# Side-chain substitutions in a minibinder against RelE

This site on the bacterial addiction module toxin RelE poses a mixed chemical problem. It is rich in lysine and arginine, whose charged tips are costly to bury without a partner, yet it also exposes nonpolar side chains and backbone groups. A three-helix minibinder of 69 residues must accommodate all of these.

Target sequence: MMMKYESTEEFARDYKKLLKKFPSLAEDFEVNKQYRIELFHFQKIDSNSIFEIQGVGNTSDLRFFKVKKFQCKSLKGRGAKSGIRIVYAYSPAEQKITFLEIYYKADQENEDRQRIVNFLSATGELSKK

Starting binder: QLSPQEEQEEQERREDEEAERLGYTPLDAYLEIFFAIFRHYLENPGPGALEEFERLSREVRDAFPDFFQ

In silico complex, binder last:
């Protein structure tokens, strides 16, 4: 069974903007999707790069994560602060990942938690908070 | 007393500062993924495990071509 992927409009705008700044991002995103995110959730192989976001109303049905240690070739030589962070929602029952945000850490220190709140509200999960 | 969010943010800030000091390279990323795969199949042996390990290892290697010629 394959993982299902969706993206929000907000994510798509973020991604398009960052792609102009970091040309390698198109290839890098696919590598990180397969060997960080999918490896963790589908194959249960933990490469120490996927972290559940605390304090946002995670449930057994819908959990929120971020990818750290995103390898971006346009940012060569940067440590774990390579700068790119990806925020997504994971539904185990649907085997579905919805990308919510991608940001460069030099531009933004932490994830935009309002996007998570808005996503939960849209899915009806906010009342479980 | 810090909320779970504040605790996570503080821990992440400390980790980011340490990683910036030590460096984290494309080679480090490759090795971390490779050894995660290796450990997984070492701990979960069985029919096809070696073949799956070899397949995934090649895929990851191909995703980081700058280190292999």
């Amino acid at each position: 069974m394959m993982m299902k992927y969706e993206s929000t409009e907000e994510f798509a705008r973020d991604y398009k903007k960052l792609l102009k700044k970091f040309p390698s991002l198109a290839e890098d995103f696919e590598v990180n999707k397969q060997y960080r995110i999918e490896l963790f959730h589908f194959q249960k192989i933990d490469s120490n790069s996927i972290f559940e976001i605390q304090g946002v109303g995670n449930t057994s049905d819908l959990r929120f994560f971020k990818v750290k240690k995103f390898q971006c070739k346009s940012l060569k030589g940067r440590g774990a602060k390579s700068g790119i962070r990806i925020v997504y929602a994971y539904s185990p029952a649907e085997q579905k990942i919805t990308f919510l945000e991608i940001y460069y850490k030099a531009d933004q220190e932490n994830e935009d938690r309002q996007r998570i709140v808005n996503f939960l509200s849209a899915t009806g999960e906010l009342s479980k908070k | 007393q810090l909320s779970p969010q504040e605790e996570q943010e503080e821990q992440e800030r400390r980790e980011d500062e340490e990683a910036e000091r030590l460096g984290y390279t494309p080679l480090d990323a490759y090795l971390e993924i490779f050894f995660a795969i290796f450990r997984h199949y070492l701990e979960n042996p069985g029919p096809g495990a070696l073949e799956e390990f070899e397949r995934l290892s090649r895929e990851v290697r191909d995703a980081f071509p700058d280190f292999f010629q």

All structures and outcomes here are computed predictions rather than measurements, and real binding may differ. Each mutant is built on the running best and compared with it.

## Helix 1, the following loop and accompanying positions

With A to Q at position 19, predicted binding stays about level. The alanine, on helix 1, has no steady target contact, and glutamine only grazes target K69, while binder E20 comes to rest against target K81. These contacts apparently add little, and the starting design is retained.

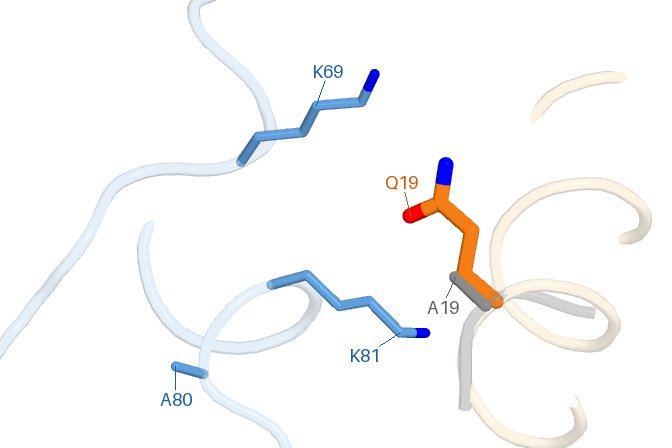
A to Q at position 19 near target K69, A80 and K81, with the old side chain gray, the new one orange and target residues blue. Throughout, dashed lines are the polar contacts of just the one model drawn; the text counts only contacts that most of the models share.

The mutant combining Q to N at position 8, Y to N at 24 and V to I at 60 is expected to bind less well. Originally, binder Q8 hydrogen-bonds to the backbone of target E52 and Q54, loop residue Y24 hydrogen-bonds to target R36, and V60 lies against target Y35. The shorter asparagines may fail to reach their partners, but the mutant cannot be placed reliably, so this is conjecture.

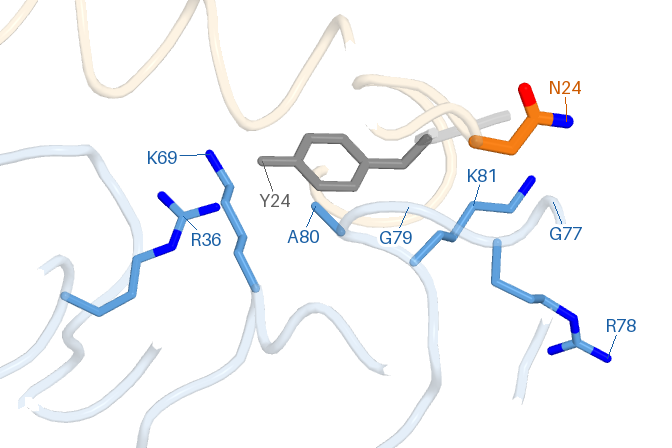
Y to N at position 24, with target R36, K69 and the stretch from G77 to K81.

After R to H at position 13, Y to E at 24 and I to A at 37, the binder shows a large predicted loss in affinity. Binder R13 only brushes target E109, whereas Y24 rests on target K69 and A80, and I37 on target I45. Removing an aromatic ring and an aliphatic contact could be costly, although the binding geometry is again uncertain. Neither triple mutant is kept.

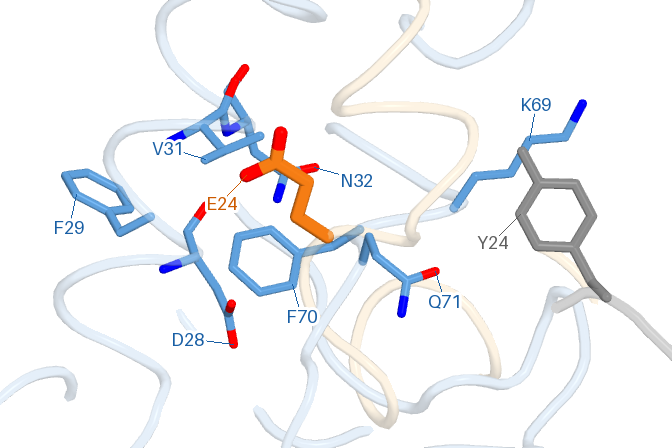
Y to E at position 24, overlaid on the earlier design's pose, with target residues including V31, K69 and Q71.

## Helix 3 and target Y35

E to M at position 59 rates as a predicted winner for binding and is carried forward. The glutamate hydrogen-bonds to target Y35 and lies against it. Methionine gives up that bond but contacts both target Q34 and Y35, suggesting that broader packing can compensate for a polar interaction here.

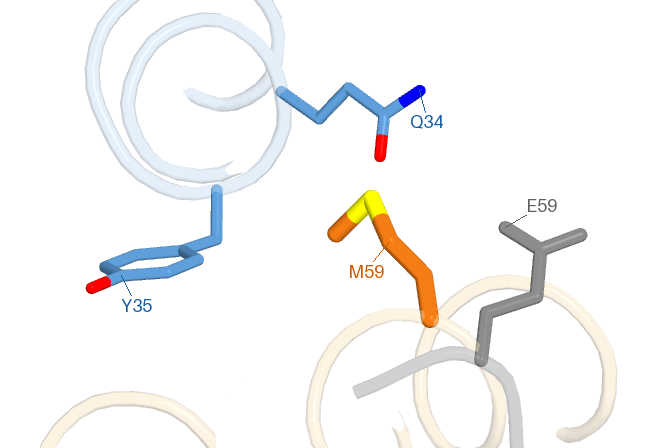
E to M at position 59 beside target Q34 and Y35.

With M to E at position 59, R to F at 61 and P to L at 65 in place, modelled binding rises, giving a new running best. Binder E59 recovers its hydrogen bond to target Y35, while positions 61 and 65 have no steady target contact before or after. Those two substitutions are now the only differences from the start, so the pair may act indirectly, perhaps through the shape of helix 3. Elsewhere, binder A19 and Y30 gain contacts with target K81 and Q71, respectively.

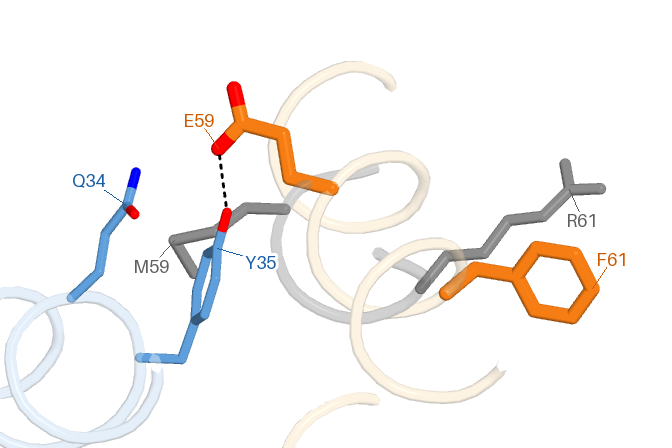
M to E at position 59 and R to F at 61, with target Q34 and Y35.

## The contact faces of helices 1 and 2

The mutant with A to L at position 19, E to A at 20 and A to I at 36 is predicted to be far less able to bind. Position 19 exchanges target K81 for K69, A20 makes scant contact, and I36 touches target D46 as well as S47. Binder Y30, I37 and Y41 each lose a contact, so the added bulk may displace helix 2.

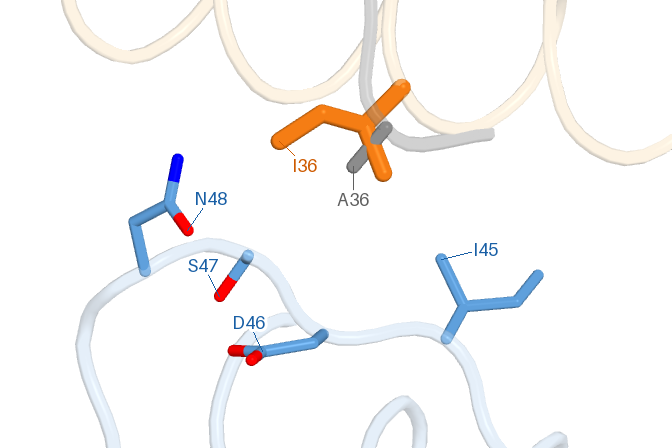
A to I at position 36 beside target I45, D46, S47 and N48.

After Q to M at position 5, I to R at 33 and E to R at 59, computed affinity drops far below the running best. The original residues contact target R113, R36 and Y35, respectively, and no dependable pose emerges for the mutant. Repulsion between binder R33 and target R36 is plausible but is not tested separately.

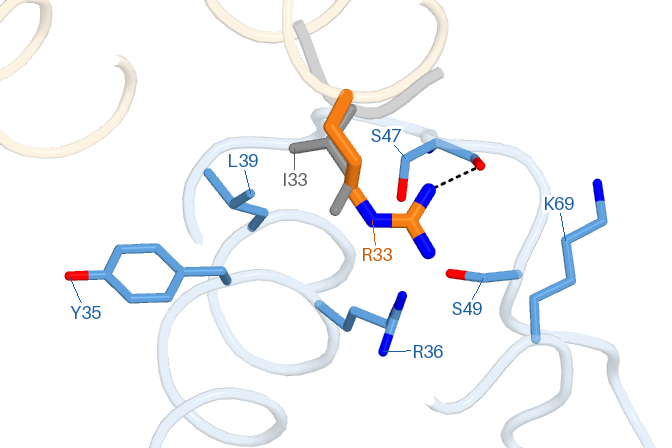
I to R at position 33, with target residues including Y35, R36 and K69.

Q to E at position 5 is a predicted loser for binding. Glutamate preserves the packing against target R113 and adds a salt bridge to it, so the contacts do not explain the loss. An exposed ion pair may simply fail to repay the cost of shedding water.

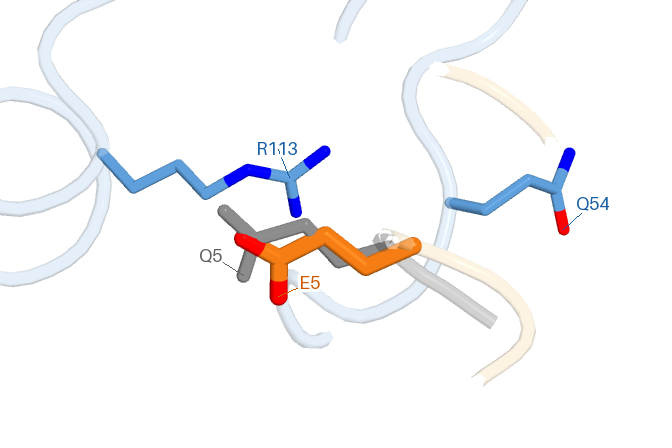
Q to E at position 5 near target Q54 and R113.

With Y to W at position 30, predicted binding rises, and the substitution is kept. Both rings sit on helix 2 against target Q71, and no new partner appears. The larger indole may cover that glutamine more fully.

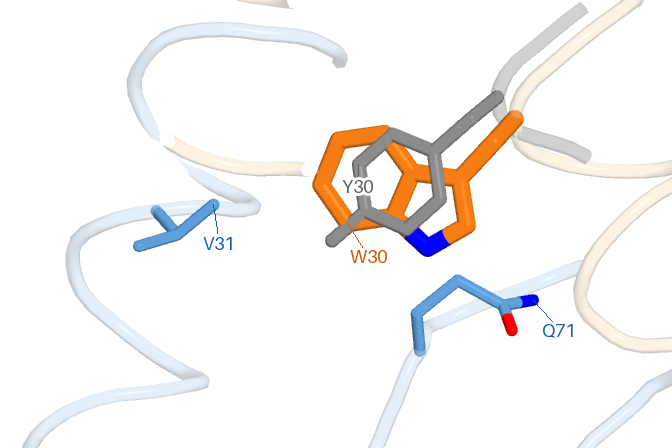
Y to W at position 30, with target V31 and Q71.

## The target strands and the patch around target I45

The mutant with E to F at position 12, L to V at 42 and F to M at 64 is expected to bind better and becomes the running best. Binder E12 forms salt bridges with target K66, K68 and R85 but lies near the like charge of target E111. Phenylalanine instead rests against target F51, K66 and K68, plausibly using the lysines' hydrocarbon stems while removing that repulsion. Positions 42 and 64 have no steady target contact, though their contribution cannot be excluded.

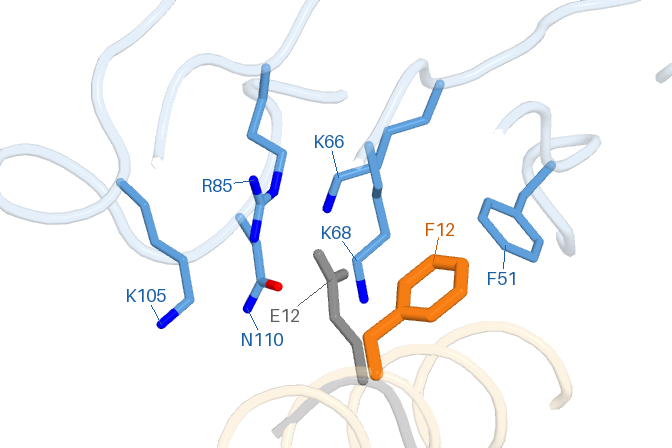
E to F at position 12, with target residues including F51, K66, K68 and R85.

After Q to R at position 8, the binder shows a large loss in modelled affinity. Glutamine bonds to the backbone of target E52 and Q54, whereas arginine bonds to the backbone of target D107 and lies along Q108 and E109. Binder Q5 and E9 also lose their packing, suggesting that the longer, cationic side chain unseats this end of helix 1.

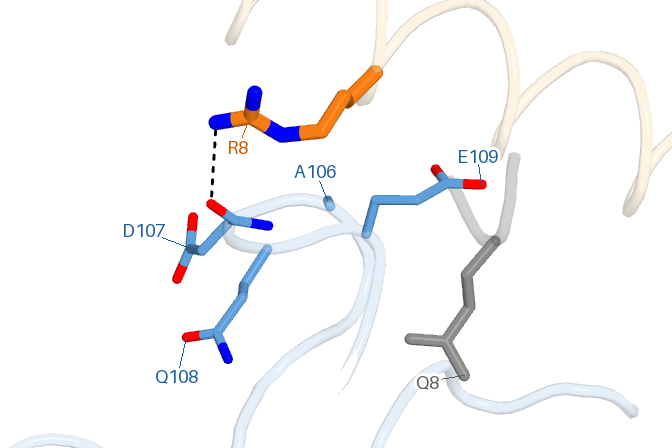
Q to R at position 8, with the old binder overlaid on the new pose near target A106 to E109.

The combination of I to W at position 37, L to V at 56 and F to Q at 68 is predicted to lose by a wide margin. Tryptophan retains target I45 and adds Q43, but the shorter valine loses target L39. Position 68 only skims target K76 in either form. Crowding at 37 or a gap at 56 could be responsible.

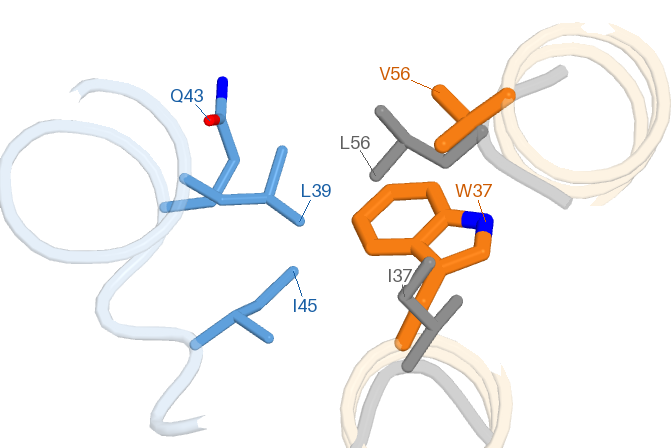
I to W at position 37 and L to V at 56, with target L39, Q43 and I45.

With Q to E at position 5, F to E at 12 and A to E at 19, predicted binding falls. The glutamates form salt bridges with target R113, K66 and K81, respectively, but the aromatic contact with target F51 disappears. That exchange may be unfavorable, although the position 5 substitution already fares worse alone and could account for the decline.

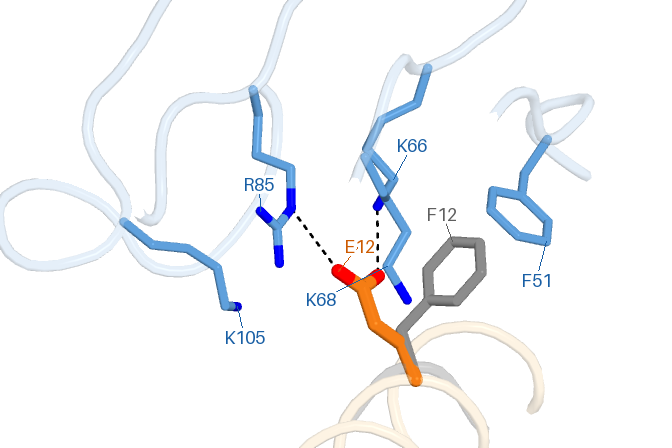
F to E at position 12, with target residues including F51, K66 and K68.

## Polar contacts along helices 1 and 3

The mutant with E to I at position 15, L to F at 56 and D to E at 66 is expected to bind far less well. Position 15 trades a salt bridge with target K68 for contact with target F51, and position 66 trades its bridge with target K73 for a backbone hydrogen bond. Binder F56 reaches target Q43 as well as L39, while binder E59 loses its bond to target Y35. The lost polar interactions may outweigh the extra packing.

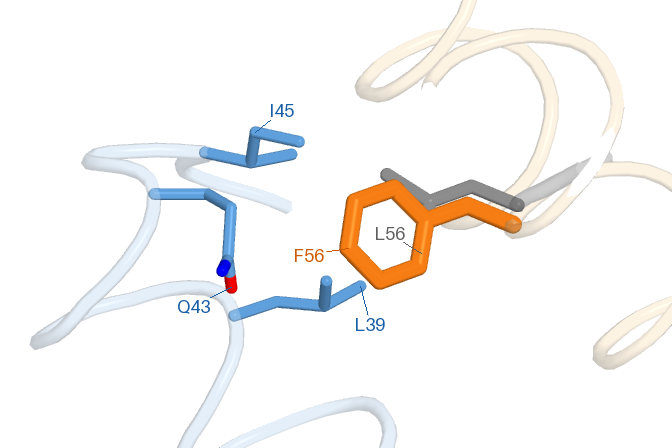
L to F at position 56 beside target L39, Q43 and I45.

After Q to I at position 8, Y to F at 41 and D to Y at 66, computed affinity falls steeply. Isoleucine still touches target Q54, but its side chain cannot hydrogen-bond to the backbone. Binder F41 loses target I45, and Y66 lies against target E27 and K73 without the former salt bridge. Any of these losses could contribute.

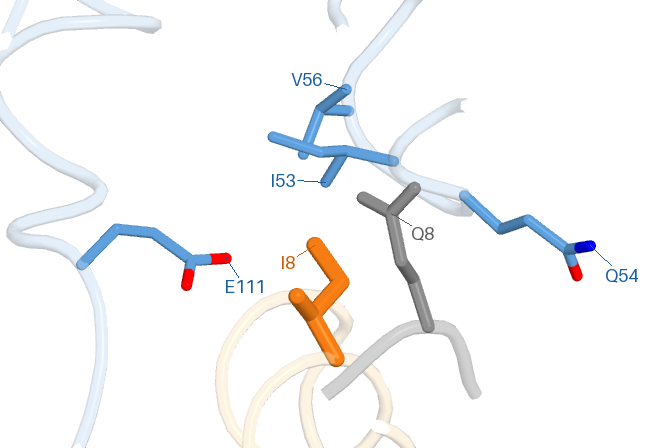
Q to I at position 8, with the old binder overlaid on the new pose near target I53, Q54, V56 and E111.

The combination of P to N at position 4, D to E at 16 and P to E at 26 rates as a heavy loser in predicted binding. Position 4 remains peripheral, and E26 gains contacts with target K76, G77 and A80. Binder E16 keeps the salt bridges to target K68, R85 and K105 but loses the packing against K105, and binder A29 and A63 also lose contacts. These changes explain the size of the loss poorly, though replacing prolines near helix starts may alter the binder's shape.

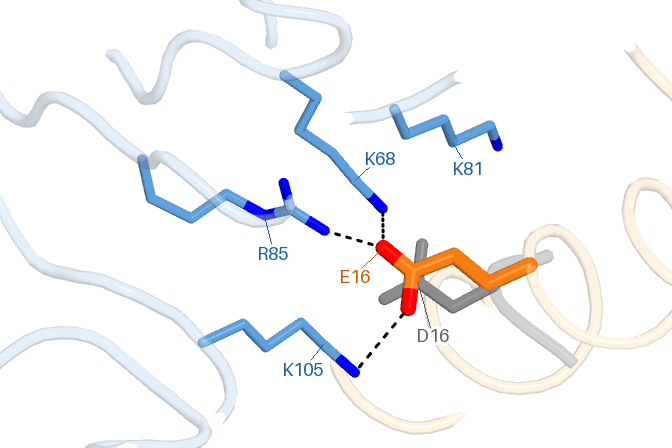
D to E at position 16 among target K68, K81, R85 and K105.

## The resulting interface

The overall best design is predicted to bind far better than the start, and its interface is modelled with confidence. It carries E to F at position 12, Y to W at 30, L to V at 42, R to F at 61, F to M at 64 and P to L at 65.

Final binder: QLSPQEEQEEQFRREDEEAERLGYTPLDAWLEIFFAIFRHYVENPGPGALEEFERLSREVFDAMLDFFQ

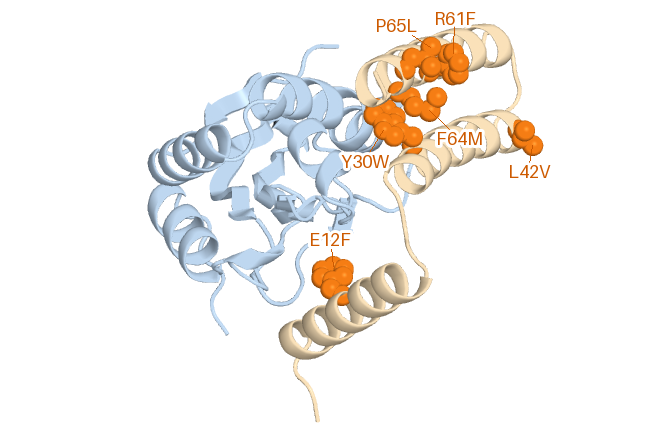
The final complex, with the target pale blue, the binder pale orange and side chains that differ from the start as orange spheres.

On binder helix 1, the predictions favor glutamine at 8 to bond with the target backbone, phenylalanine at 12 against target F51, and acids at 15 and 16 facing the basic cluster around target K68. Further along, they favor tyrosine at 24, tryptophan at 30 against target Q71, a small residue at 36 and isoleucines at 33 and 37. On helix 3, they favor leucine at 56, glutamate or methionine at 59 against target Y35, and aspartate at 66 near target K73. Of these preferences, only those at 8, 30 and 59 rest on single substitutions.

The predictions disfavor replacing binder Q8 or Y24, enlarging positions 36 and 37, and placing arginine beside target R36. They also caution against adding acids merely because the target is basic, since a new salt bridge can accompany weaker predicted binding.